# Reading a minibinder's interface with a polyketide cyclase/dehydrase

The starting design is a 92-residue minibinder whose three helices rest against a largely hydrophobic, mostly helical patch on an Actinomycetes polyketide cyclase/dehydrase.

Target: MPVITTSVTTDLAPADVLRILTDFGPGRAEAFPNVDQSTLIVHEVGDTWADVTEGNKLGWERERYEWDAQAGTITAVTTDSNLWAAGSRWDYRLTPAGTGTEVQVRLERHAKGLLGHLVGAMIPLLGERTVRSGITRALSAH

Starting design: SVPQNVKHVERVVDRTARTARKIKKKAAGVNPKAEKAAEVLIKKEKTFKKSLVRINAGAKKVSDISDADADSLITGLNSFFAAGNALIDALN

Modelled complex:
Amino acid sequence: MPVITTSVTTDLAPADVLRILTDFGPGRAEAFPNVDQSTLIVHEVGDTWADVTEGNKLGWERERYEWDAQAGTITAVTTDSNLWAAGSRWDYRLTPAGTGTEVQVRLERHAKGLLGHLVGAMIPLLGERTVRSGITRALSAH
Amino acid sequence: SVPQNVKHVERVVDRTARTARKIKKKAAGVNPKAEKAAEVLIKKEKTFKKSLVRINAGAKKVSDISDADADSLITGLNSFFAAGNALIDALN
């Protein structure tokens, strides 16, 4: 089961980073390279949590997001997917870095099915660069 | 390491291709969509493995993989993935 742990630094303040990563409005598909507008479904949203399906027609997942602005944490736990089994998850920790933020990311994937195992096998080769690139793009798009 | 990870990916691709060949045989004359989707997937296996060989020859560490090689792998993966989904759709 592959696990990616990486970090990026941004000039955005922690509150702004949290807002961008937890914004499930129409702009999310433009900000996140792997999210198609046609696949993005917001099932329910609360003050500090959300139940959403996101991805693209090749790979999608439904996730329970939870976040804590004071702790600087976001978690997104996979509840359904064509590629990823239960227990798959994203974990973010946002810590101040000067006037900006250090974004620590842990991605854990439990592959399911033949296609899930193919994508999962690629994670050690491409996962870190893909995760870093996606977050950098999302934070740059505002 | 790159050699170890390339071997793992090759094993998964080979398994997928073996399954596709079995499906192609069973679909022949019965399910034209599945037969064609399996044939496409088998062809994509060969192209994808060529990209893996190139990366294995050029890099020992993941950080040494060039952007061009990474982009080629992503393109190949997307093509392989699309062919796999088309096969699954044809069987449902």

Binder helix 1 runs along target Leu114, Leu118, Ala121 and Leu125, while helix 2 meets target Met122. Helix 3 stretches from target Arg129 to the target's loop residues Leu58 and Leu83. All structures and binding outcomes here are computed, not measured.

## p.Asn5Phe and p.Leu77Tyr

Problem: What happens when aromatic rings enter helices 1 and 3?

Solution: The variant is far less likely to bind, by the model. Originally, Asn5 touches target Leu125, and Leu77 touches target Leu118 and Met122. The variant has no reliable placement; crowding by either ring is a possible cause.

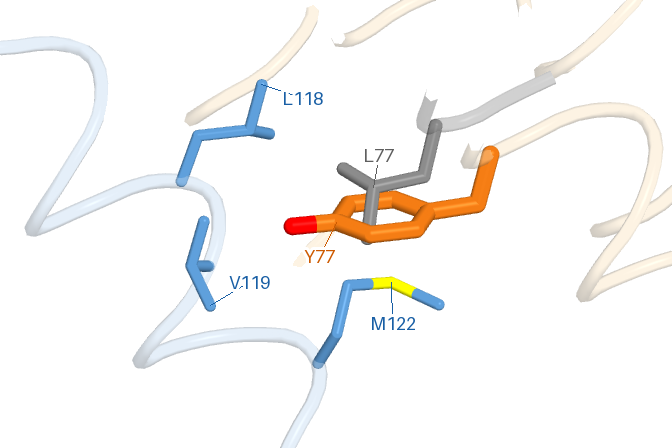
Mutation p.Leu77Tyr, with the old side chain gray, the new one orange, and target Leu118, Val119 and Met122 blue. Only one of the repeated predictions is pictured each time, with dashes for its possible hydrogen bonds; the description keeps to bonds found in a majority of the models.

## p.Asn5Val and p.Thr16Ala

Problem: How does helix 1 fare with two polar residues made nonpolar?

Solution: The pair is predicted to weaken binding. Val5 keeps target Leu125 and adds Pro124, while Ala16, like threonine, meets target Leu114. These contacts do not explain the decline.

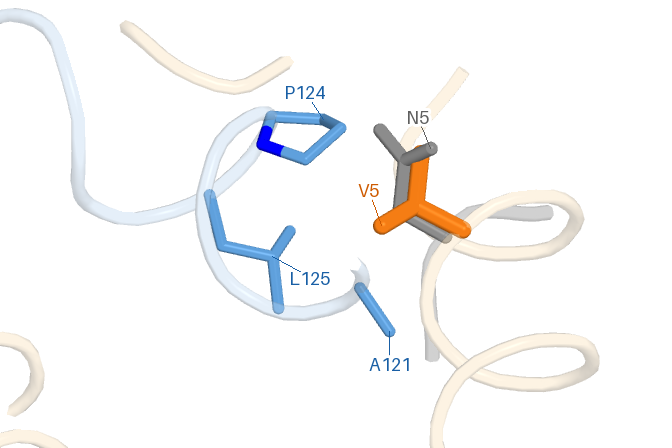
Mutation p.Asn5Val beside target Ala121, Pro124 and Leu125.

## p.Ile65Val

Problem: Does removing one carbon from this loop residue matter?

Solution: Yes, predicted binding weakens. Both residues hydrogen-bond to target Arg129 through the backbone, so the side chain may matter indirectly, by supporting the loop.

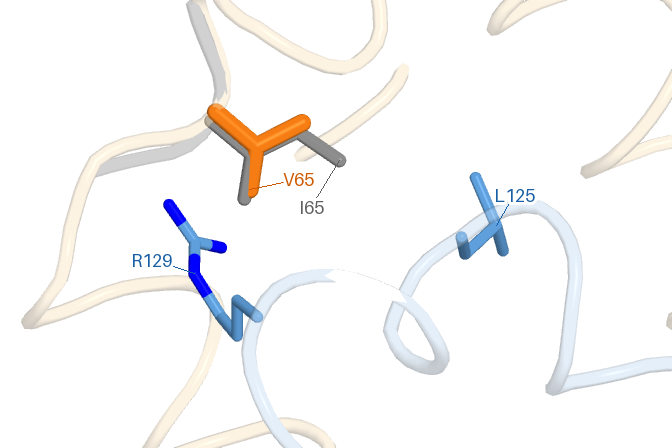
Mutation p.Ile65Val near target Leu125 and Arg129.

## p.Asn56Phe

Problem: What follows when a ring replaces an amide on helix 2?

Solution: This mutation is predicted to strengthen binding greatly. Asn56 has no stable partner, whereas Phe56 lies against target Leu125, plausibly burying more hydrophobic surface. Binder Leu52, Val62 and Asn78 gain contacts with target Met122, Arg129 and Leu58, respectively, though binder Leu73 loses its packing. This becomes the running best.

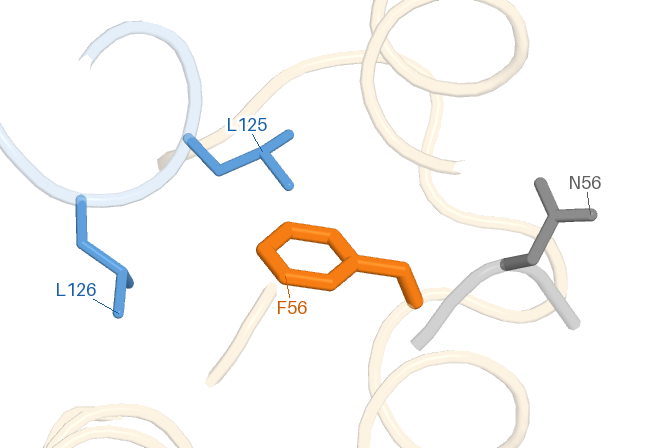
Mutation p.Asn56Phe with target Leu125 and Leu126.

## p.Leu52Trp and p.Leu73Tyr

Problem: What if leucines in helices 2 and 3 become larger aromatics?

Solution: Modelled binding is much weaker. In the running best, Leu52 rests on target Met122 and Leu73 grazes target Leu126. The rings may not fit, but no dependable complex emerges to show it.

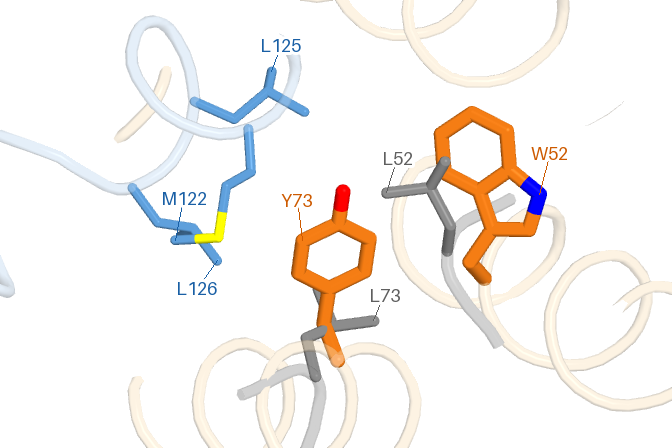
Mutations p.Leu52Trp and p.Leu73Tyr around target Met122, Leu125 and Leu126.

## p.Glu45Leu

Problem: Does trading a helix 2 charge for leucine change anything?

Solution: Predicted binding stays about level. Glu45 has no lasting target contact; Leu45 only brushes target Leu118, which binder Leu77 releases. The running best is unchanged.

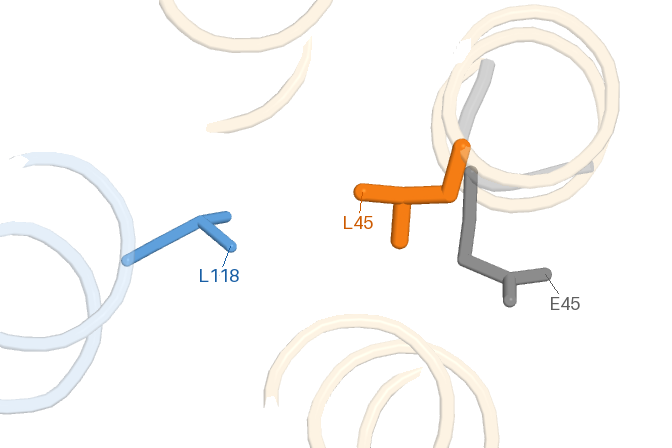
Mutation p.Glu45Leu beside target Leu118.

## p.Val9Ala and p.Asn78Met

Problem: How do a smaller helix 1 residue and a greasier helix 3 residue combine?

Solution: The model finds binding about equally likely. Val9 sits against target Ala121 and Met122, which Ala9 merely skims, and Met78 inherits asparagine's contact with target Leu58. Neither mutation is kept.

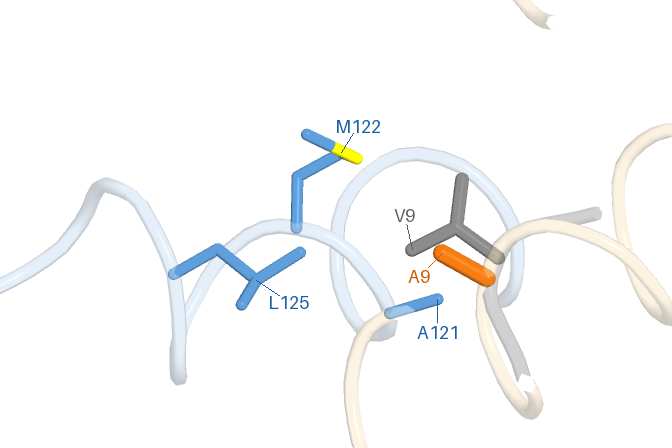
Mutation p.Val9Ala facing target Ala121, Met122 and Leu125.

## p.Phe56Asp and p.Asp67Phe

Problem: What if a ring and an acid swap places between helices 2 and 3?

Solution: The swap is predicted to weaken binding sharply, leaving no trustworthy pose. It removes both the ring on target Leu125 and the salt bridge to target Arg129; either loss could be responsible.

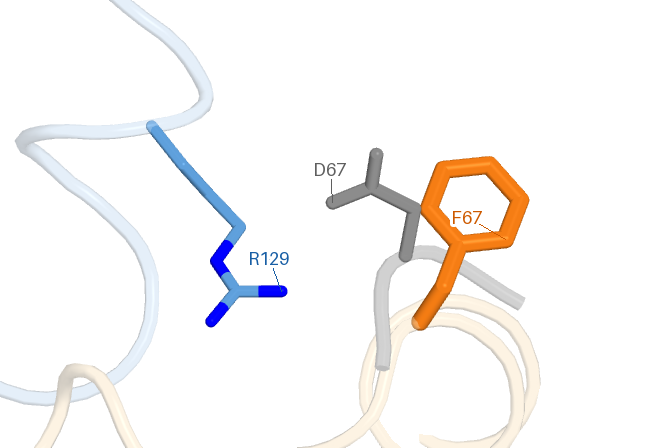
Mutation p.Asp67Phe beside target Arg129.

## p.Leu52Gly and p.Phe56Tyr

Problem: How does helix 2 respond to losing a side chain and gaining a hydroxyl?

Solution: Binding becomes far less likely, by the model. Gly52 gives up target Met122, and Tyr56 leaves target Leu125, scarcely reaching Leu126. Binder Val62 also loses its contacts. Lost packing, or glycine's flexibility, may unsettle this region.

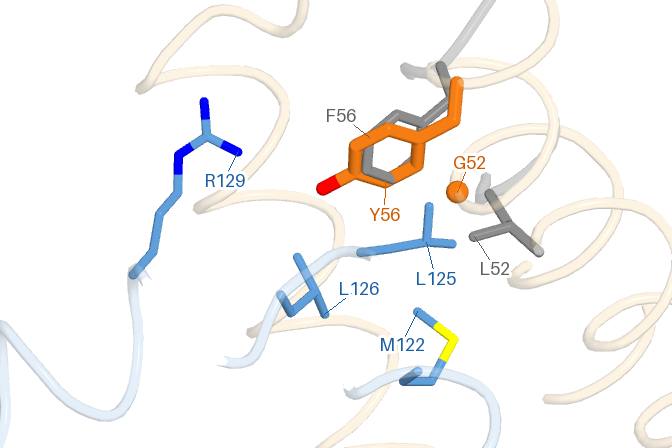
Mutations p.Leu52Gly and p.Phe56Tyr with target Met122, Leu125, Leu126 and Arg129.

## p.Val13Lys and p.Ile65Leu

Problem: What comes of a charge in helix 1 and different branching in the loop?

Solution: Together they weaken predicted binding. Position 13 still grazes target Leu118, and position 65 keeps its backbone bond to target Arg129. The cost may lie elsewhere: despite some new contacts, binder Leu52, Val62 and Asn78 lose interactions.

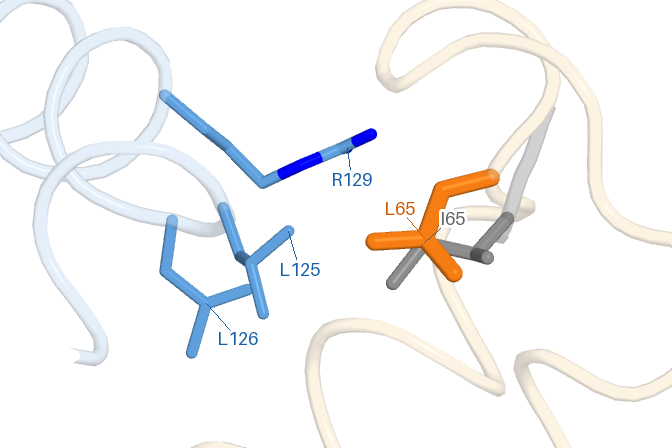
Mutation p.Ile65Leu near target Leu125, Leu126 and Arg129.

## p.Phe81Asp

Problem: What happens when a small acid replaces a helix 3 ring?

Solution: Predicted binding hardly moves. Phe81 touches target Leu58, Leu83, Leu115 and Val119; of these, Asp81 keeps Leu58 and Leu115. The ring appears dispensable, though the running best stands.

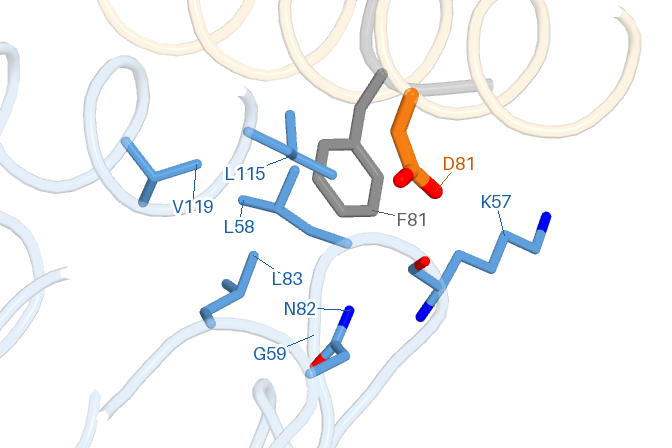
Mutation p.Phe81Asp among target Leu58, Leu83, Leu115 and Val119.

## p.Val12Ala

Problem: Does side-chain size matter at this helix 1 position?

Solution: The model sees little difference. Alanine reaches target Leu118 as valine does, and binder Val13 now joins it, perhaps compensating. Val12 stays.

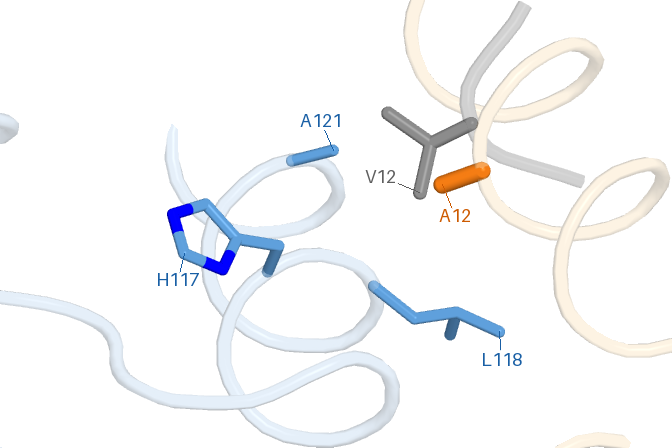
Mutation p.Val12Ala beside target His117, Leu118 and Ala121.

## p.Ile65Met and p.Phe80Leu

Problem: How does a loop methionine fare alongside a helix 3 leucine?

Solution: This variant is less likely to bind, by the model. Met65 retains the backbone bond to target Arg129 and adds target Leu126, while position 80 stays on target Leu118. Binder Asn78 loses target Leu58, but the contacts offer no clear explanation.

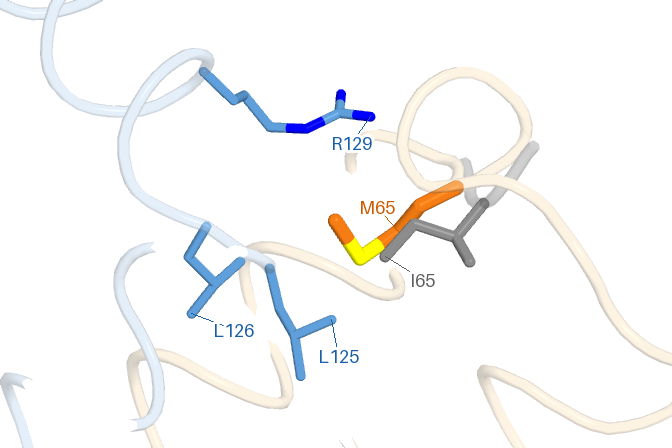
Mutation p.Ile65Met with target Leu125, Leu126 and Arg129.

## p.Phe80Leu and p.Phe81Glu

Problem: What if both neighboring rings leave helix 3?

Solution: The pair is predicted to strengthen binding and enters the running best. Leu80 keeps target Leu118, and Glu81 retains target Leu58 and Val119 from the ring's partners. Binder Val12 and Thr19 gain target Ala121 and Leu114, respectively. Slimmer side chains may let helix 1 settle closer, but neither mutation earns the credit alone.

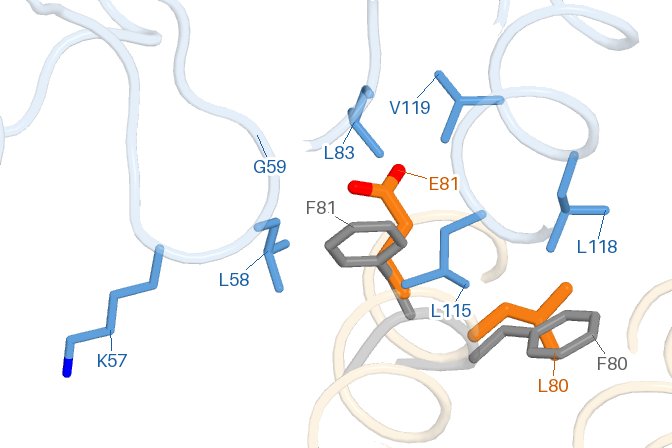
Mutations p.Phe80Leu and p.Phe81Glu near target Leu58, Leu115, Leu118 and Val119.

## p.Val62Pro and p.Asn78Leu

Problem: What do a loop proline and another helix 3 leucine bring?

Solution: Expected binding is essentially unchanged. Pro62 preserves the contact with target Leu125, and Leu78 touches target Lys57 as well as the original Leu58. Gains and losses elsewhere may cancel. Neither mutation carries forward.

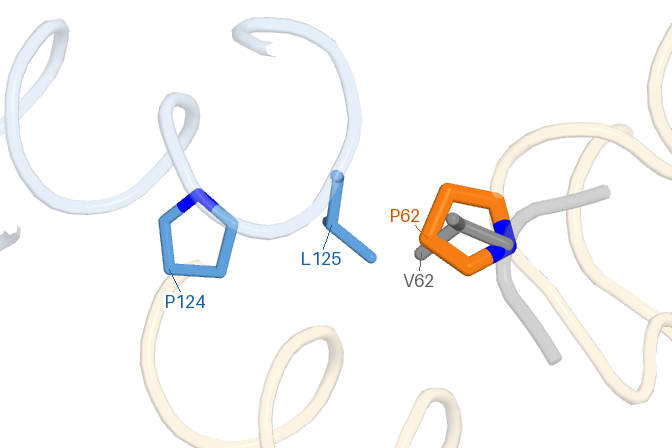
Mutation p.Val62Pro beside target Pro124 and Leu125.

## p.Glu45Leu and p.Glu81Leu

Problem: What happens when glutamates in helices 2 and 3 become leucines?

Solution: Predicted binding strengthens, and both are kept. Leu45 again just brushes target Leu118. Leu81 adds target Leu115 to glutamate's partners, Leu58 and Val119. Since p.Glu45Leu alone makes little difference in an earlier background, Leu81's match to this nonpolar patch is the likelier cause.

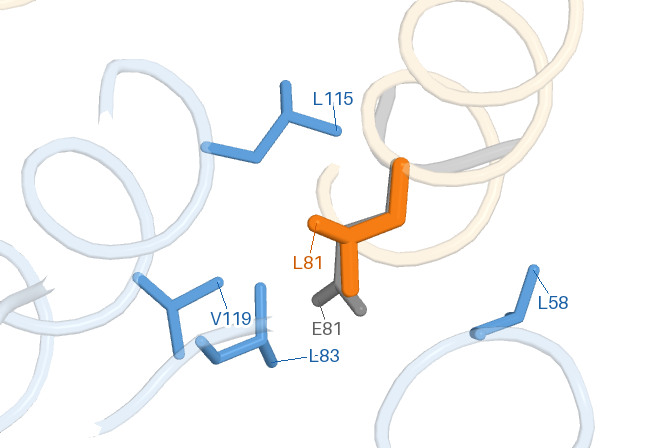
Mutation p.Glu81Leu among target Leu58, Leu83, Leu115 and Val119.

## What this target wants

The overall best carries p.Glu45Leu, p.Asn56Phe, p.Phe80Leu and p.Phe81Leu. Its interface is confidently modelled, and it is predicted to be far more likely to bind than the start.

Final design: SVPQNVKHVERVVDRTARTARKIKKKAAGVNPKAEKAAEVLIKKLKTFKKSLVRIFAGAKKVSDISDADADSLITGLNSLLAAGNALIDALN

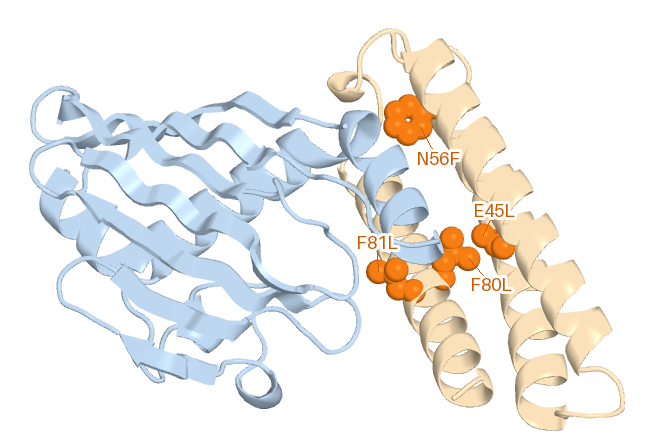
The final complex, with the target pale blue, the binder pale orange and side chains differing from the start as orange spheres.

The predictions favor hydrophobic coverage of the target's helical patch, most clearly by binder Phe56 on target Leu125. In the favored arrangement, binder Phe48, Leu52 and Leu77 surround target Met122, and leucines at binder positions 80 and 81 cover target Leu118, Leu58, Leu115 and Val119. Position 81 also tolerates acids. Target Arg129 takes a salt bridge from binder Asp67 and backbone hydrogen bonds from binder Val62 and Ile65.

The predictions disfavor every tested variant replacing Ile65 or Phe56, and the paired aromatics at binder positions 5 and 77 or 52 and 73. They also counsel against choosing a side chain simply because it touches more of the target.